# Side-chain chemistry at a minibinder interface with YmcA

The target site on the cell fate regulator YmcA poses a mixed chemical problem. Its helices expose aliphatic and aromatic side chains, which are favorable to bury, among polar groups that need new partners once water is displaced. The binder is a 93-residue design with three helices. All structures and binding outcomes here come from computation, not measurement.

Target sequence: MEEKQERTFDYSSIIGQAKELATLIANSEEVERFKQAEKKISANARVQELIAKIKQKQKQIVKLEHSRRYEEVPVLEQEIDTLQDELDSIPIVLEFKQTQQDINELLQMVTSVIANKVSENIIVSTGGDPLYNETGYPKARPEGVSGCGSSGCGN

Starting binder: DDDDDDEKKRNKYLRILLIIIIILLIILIEVAEKMGGSDKSSSIKKKLKKMVDKAIKLLDKNQGNLNDDDVIEAMKSYRQSRRRFLNFLFFSR

Backbone model:
Amino acid sequence: MEEKQERTFDYSSIIGQAKELATLIANSEEVERFKQAEKKISANARVQELIAKIKQKQKQIVKLEHSRRYEEVPVLEQEIDTLQDELDSIPIVLEFKQTQQDINELLQMVTSVIANKVSENIIVSTGGDPLYNETGYPKARPEGVSGCGSSGCGN
Amino acid sequence: DDDDDDEKKRNKYLRILLIIIIILLIILIEVAEKMGGSDKSSSIKKKLKKMVDKAIKLLDKNQGNLNDDDVIEAMKSYRQSRRRFLNFLFFSR
């Protein structure tokens, strides 16, 4: 009675539903506000000049580190920090960052709704610890012990 | 009785979680397509599509038996890609 029959998982219906949901998200007010803010960013010469300077200096740091010329890196890092502070002071940059955060929050809400509807419970692999997911390694390792299909999994 | 059922329940929930990760990746791909007025959005979409393919292969290759670590890695990859996507538009490479 032990037969190892395995079928390729059929994703077509689930993928189709996910694409429909993604279209709704993509047409949201959050995404529209992002598009408008991105247009303001792209049209602002001062913002684009600052971004280009930061990118140029970041490339210089990579070249210096590759060439083992490490003593020049702190000066470039300080220059980047100054440019980044100037960039962060510009109102349309702050607006753009807010739109990015709003979309991240929308995506997190969608994640929570899907997880609650589909999973009867506990996110087993994370152990419910957001720091655990964020660090990428198991410092607060309750999972290392359980591996868990805990009692909550049975709901 | 209980041992077999517990293993099947654990595997079922890991598969569901991995499917949720695939759904989130697909959503991120479509959102990136709609949000990307820049040339760099196509690069991000290609990386995300590779992650979807990898996640689907995890579902198939293990023949329904998933390891917690594989699902954890998939979730980490999704979160990192979401962060890169949000930061990408200032410092696109």

Each candidate is made from, and compared with, the best design so far, called the parent.

## Helix 3 and the binder's tail

R93N is predicted to leave affinity about unchanged. The binder's terminal Arg93 has no steady contact, and Asn only grazes target Lys55. Binder Phe90 loses target Ile51 at no evident cost. The parent stays.

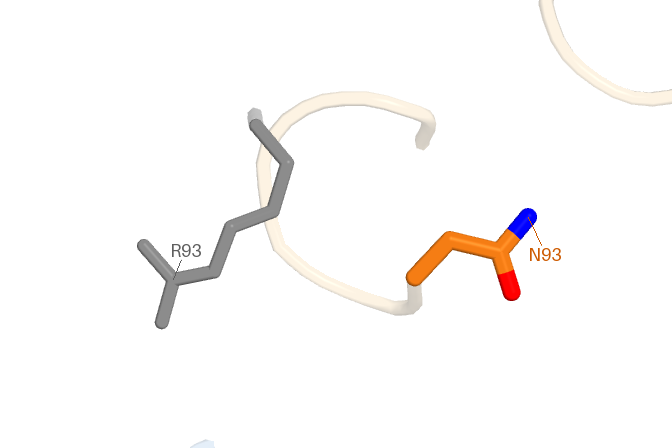
R93N, with the old binder overlaid and no target residue near enough to draw; close-ups show old side chains gray, new ones orange and target residues blue. Throughout, dashed lines are the polar contacts of just the one model drawn; the text goes by what most predictions agree on, which may be fewer bonds.

The E30D, Y78R, L89F candidate performs far worse than the parent in prediction and is dropped. In the parent, Glu30 rests on target Ala22, Tyr78 brushes Leu107 and Thr111, and Leu89 lies against Phe34 and Phe96. The candidate cannot be placed reliably, and no single mutation can be blamed.

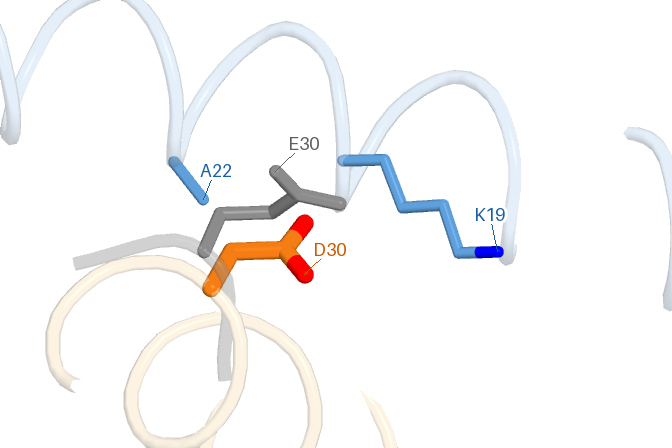
E30D beside target Lys19 and Ala22.

The L24M, M75K, F90M candidate is modelled to engage the target more strongly and becomes the parent. Met24 keeps leucine's contact with target Thr111 and adds Leu107. Where Met75 had no steady partner, Lys75 packs against target Leu131 and hydrogen-bonds to Asn133 and the backbone of Pro130 and Thr135. Met90 keeps target Phe96 and trades Ile41 and Ile51 for Lys97. The pose shifts, bringing binder Arg10 and Tyr13 onto target Tyr137. Lysine plausibly suits the loop's backbone carbonyls, but its contribution is not isolated.

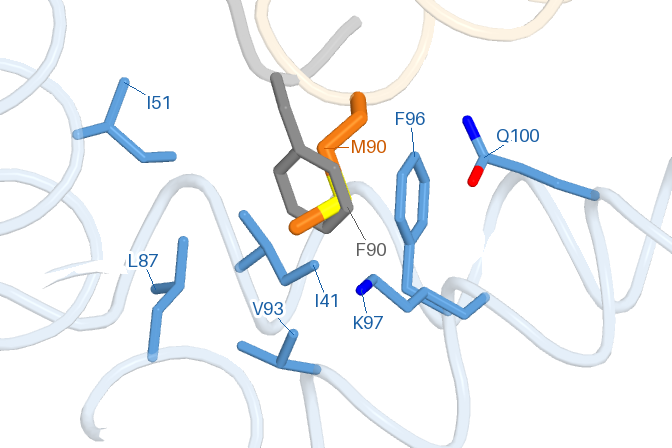
F90M among target Ile41, Ile51, Phe96 and Lys97.

Y78E sharply lowers predicted affinity and is discarded. Tyr78 now rests on target Leu131, whereas the Glu candidate has no dependable pose. Both charged replacements, Arg and Glu, accompany large losses, suggesting that this position needs an uncharged packing surface.

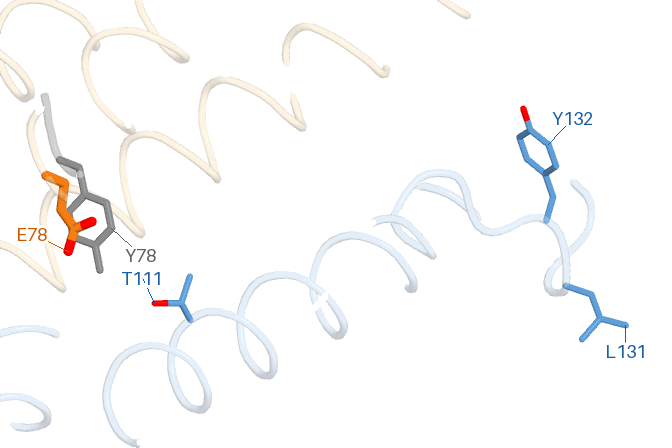
Y78E near target Thr111, Leu131 and Tyr132.

## Helices 1 and 2 along the target's helices

In the model, I26N, I56W, L59W performs worse than the parent, which is retained. Ile26 covers target Ile15, Ala18 and Lys19, while polar Asn barely reaches Ile15. Both tryptophans lie against target Tyr11, as their predecessors did. Lost nonpolar packing at 26 is a likely cause, though the added bulk may contribute.

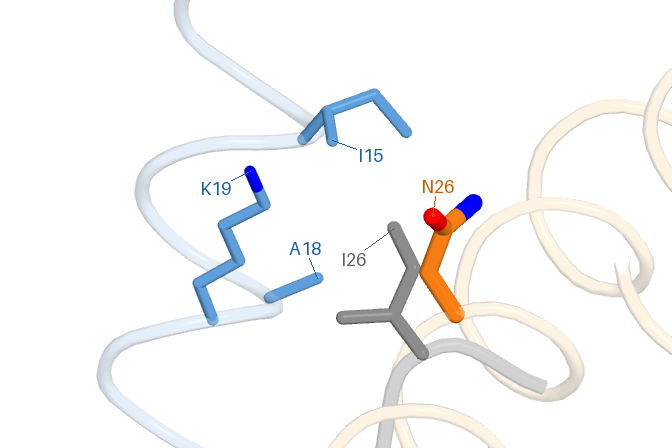
I26N facing target Ile15, Ala18 and Lys19.

The I27V, L28V, L89K candidate is expected to bind far less strongly and is rejected. In the parent, Ile27 fits against target Leu21, Ala22 and Ile25, Leu28 skims Leu107, and Leu89 meets Phe34. No reliable complex emerges. Shortening two nonpolar side chains and placing a charge by an aromatic ring could each be costly.

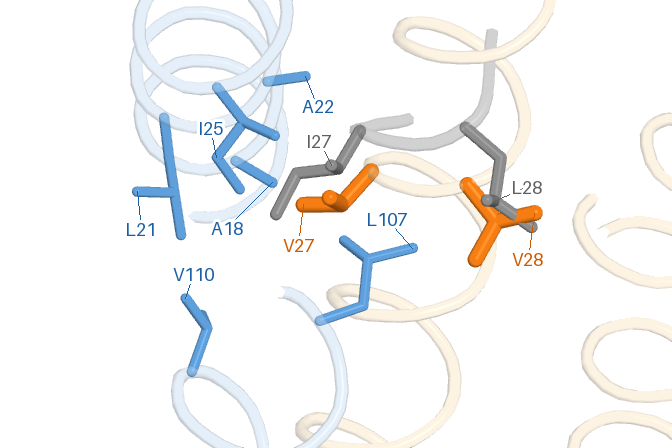
I27V and L28V near target Leu21, Ala22, Ile25 and Leu107.

Together, R15I, L17E and D60H greatly reduce computed affinity, so the parent stands. Arg15 lightly touches target Phe9, Leu17 grazes Pro130 and Leu131, and Asp60 hydrogen-bonds to Tyr11. The candidate's pose is uncertain. A carboxylate beside nonpolar loop residues, or loss of that hydrogen bond, might explain the result.

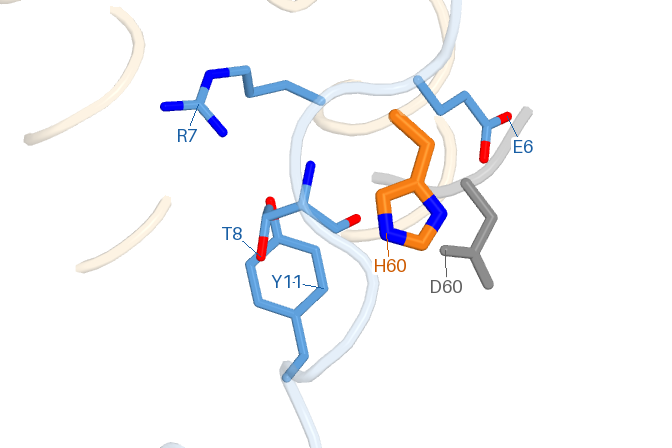
D60H beside target Arg7, Thr8 and Tyr11.

I16G is predicted to outperform the parent and replaces it. Ile16 packs against target Val118, whereas Gly only skirts Val118 and Ile122. Further along the helix, binder Met24 gains target Val110. Glycine usually destabilizes helices, but removing a branched side chain may let this one seat better.

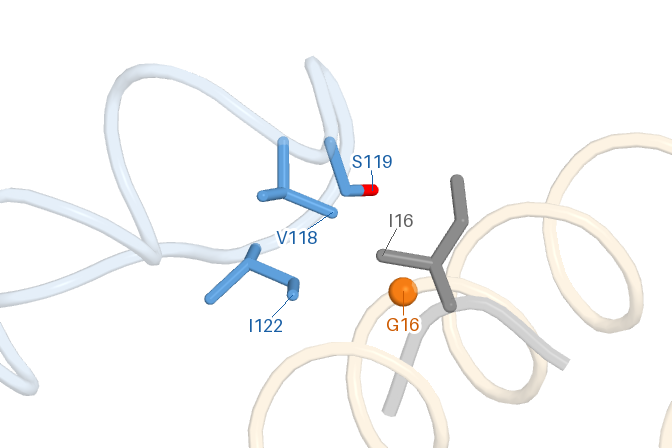
I16G opposite target Val118, Ser119 and Ile122.

The G16W, I26Y, K75Y candidate engages the target less strongly in the model and is set aside. Trp16 contacts target Phe9, Val118 and Ile122, but Tyr26 keeps only Ile15 of isoleucine's partners. Tyr75 gives up lysine's loop hydrogen bonds and just brushes target Gln108 and Thr111. The pose shifts, and binder Ile20 and Ile21 leave target Leu131. The new packing at 16 apparently cannot offset this retreat from the loop.

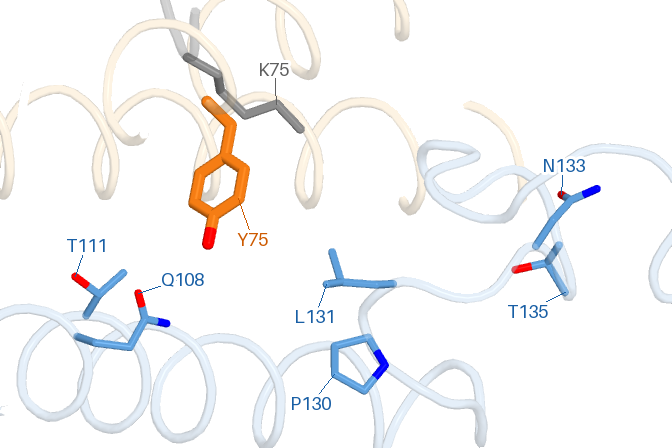
K75Y with target Gln108, Thr111, Pro130, Leu131, Asn133 and Thr135.

## Flanking contacts and the chain ends

The L59A, R82K, F91L combination lowers predicted affinity and is not kept. Ala59 still meets target Tyr11, and Leu91 reaches Ile41 and Phe96 where Phe91 only grazed Gln84 and Leu87. Arg82 hydrogen-bonds to both side chain and backbone of target Asn104; Lys loses the backbone bond and moves from Leu107 to Tyr132. Binder Leu86 also loses its backbone hydrogen bond with target Gln100. Arginine's multiple donors may matter, although the mutations are not separated.

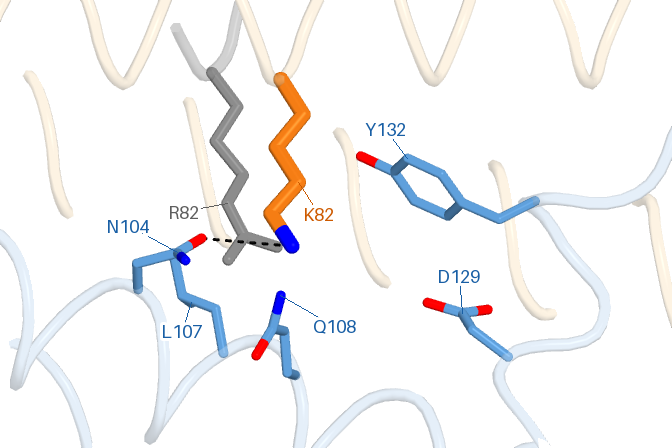
R82K among target Asn104, Leu107, Asp129 and Tyr132.

The L17M, E30A, V31I candidate does better in prediction and becomes the parent. Met17 only skims target Ser119, Pro130 and Leu131, whereas Leu packed against Ile122 and Pro130. Ala30 keeps target Ala22 but releases Ala26. Ile31 retains the target's Val31 and exchanges Ala26 for Ile25. Binder Lys34 swaps a like-charge approach to target Lys35 for a backbone hydrogen bond. Less repulsion and a better nonpolar fit may both help.

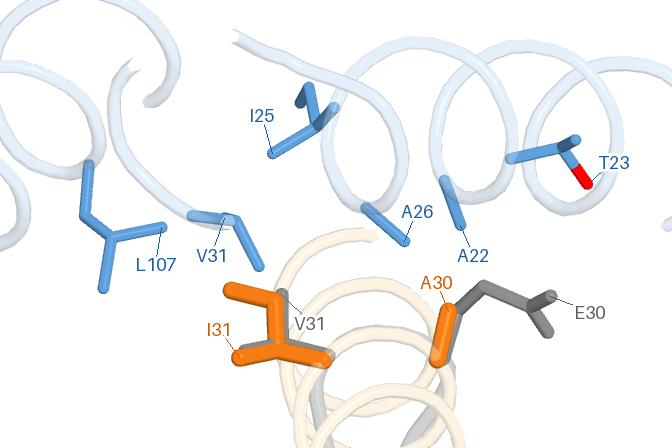
V31I and E30A against target Ala22, Ile25, Ala26 and Val31.

The R15K, G64K, L89P candidate is modelled to bind about as strongly as the parent, which stays. Lys15 loses arginine's faint contacts with target Phe9 and Tyr11, and position 64 has no steady partner either way. Pro89 preserves leucine's packing against target Glu38 and Phe96, perhaps tolerated because helix 3 ends there.

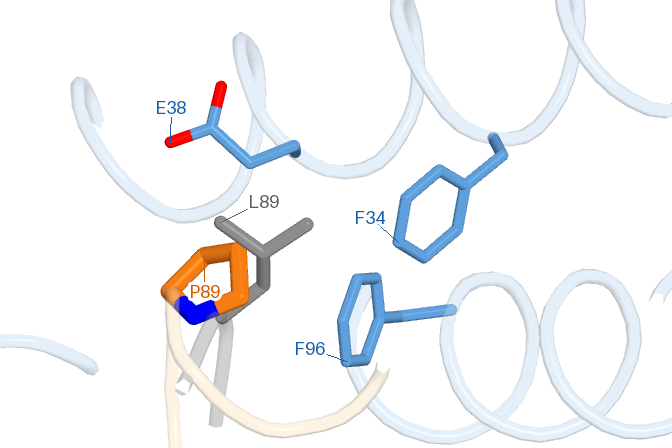
L89P beside target Phe34, Glu38 and Phe96.

On this parent, R93N has essentially no effect on computed affinity and is not adopted. Neither Arg nor Asn holds a contact, consistent with a terminus outside the interface.

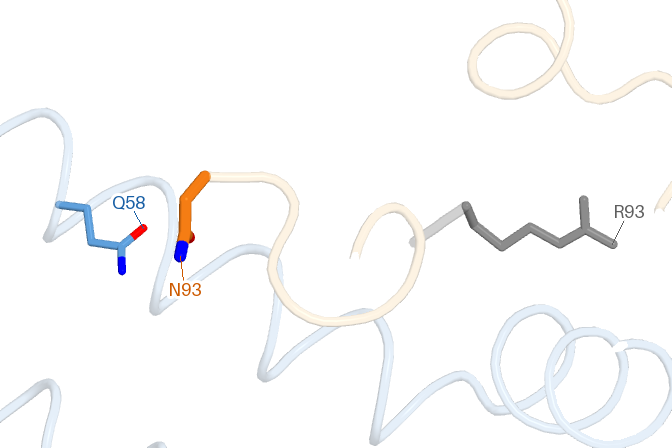
R93N near target Gln58, with the old binder overlaid.

D5K, S77L, R93N is predicted to perform far worse, leaving the parent in place. None of these positions steadily touches the target before or after, so direct contacts offer no explanation. The pose shifts, and binder Arg10 and Tyr13 lose target Tyr137. Since R93N alone is neutral, an indirect effect involving D5K or S77L seems likely.

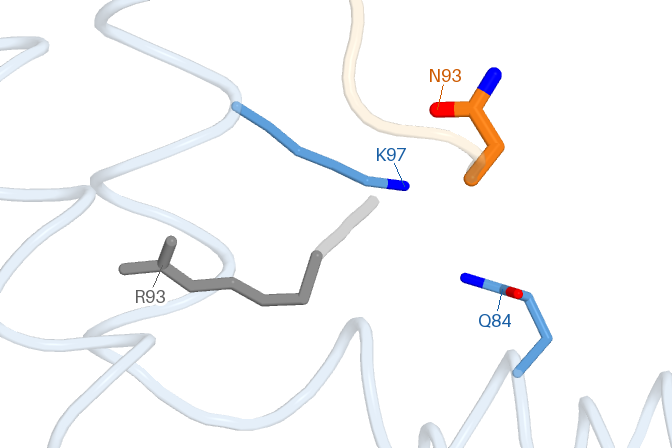
R93N near target Gln84 and Lys97, with the old binder overlaid.

F91Y is expected to engage the target on par with the parent and is not carried forward. Phe91 lies against target Val93 and Phe96, while Tyr only brushes Lys55 and Gln84. Binder Arg82 loses its salt bridge to target Asp129, and binder Leu86 gains target Phe34. The tail's packing appears dispensable.

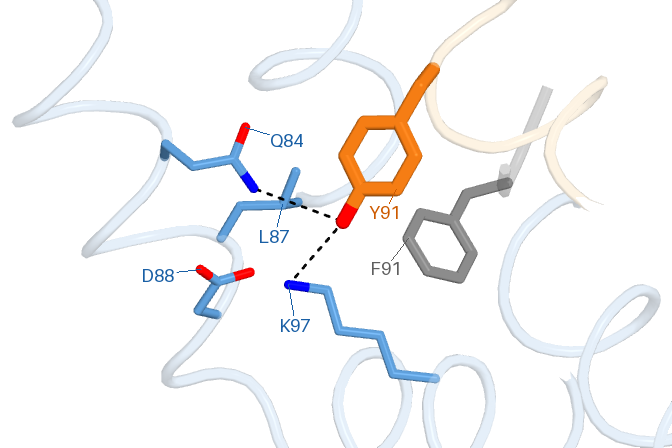
F91Y near target Gln84, Leu87, Asp88 and Lys97, with the old binder overlaid.

## The assembled interface

The best design carries I16G, L17M, L24M, E30A, V31I, M75K and F90M. Its interface is confidently modelled, and its predicted binding far exceeds that of the start.

Best design: DDDDDDEKKRNKYLRGMLIIIIIMLIILIAIAEKMGGSDKSSSIKKKLKKMVDKAIKLLDKNQGNLNDDDVIEAKKSYRQSRRRFLNFLMFSR

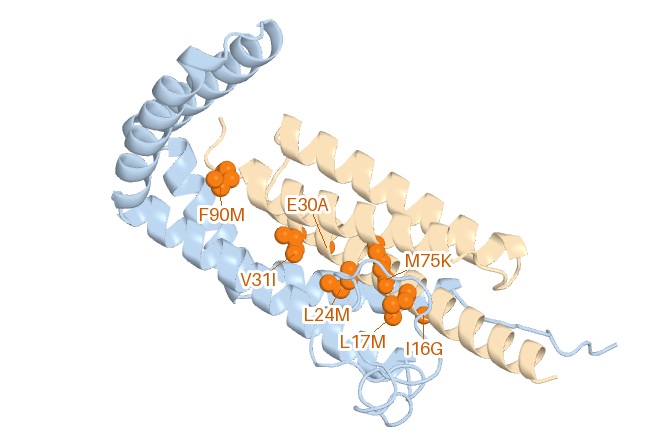
The whole complex, with the target pale blue, the binder pale orange and side chains differing from the start as orange spheres.

The predictions favor a nonpolar face on binder helix 1: isoleucines at 19, 20, 23, 26, 27 and 31, with Met24, covering the target's helices around Ile14, Ala18, Ile25, Leu107 and Val118. Position 16 does best with glycine, and alanine suits 30.

On helix 3, they favor long hydrogen-bond donors: Lys75 and Arg79 for the target loop from Pro130 to Thr135, and Arg82 for target Asn104 and Asp129. Tyr78 supplies an uncharged surface for target Leu131. Binder positions 91 and 93 tolerate the changes tried singly.

The clearest thing to avoid is charge at binder position 78. Grouped mutations also argue, less firmly, against acid at 17, polar or aromatic replacements at 26, shortening 27 and replacing Lys75 or Arg82. Even positions without target contacts warrant care, since changing them can disturb the predicted pose.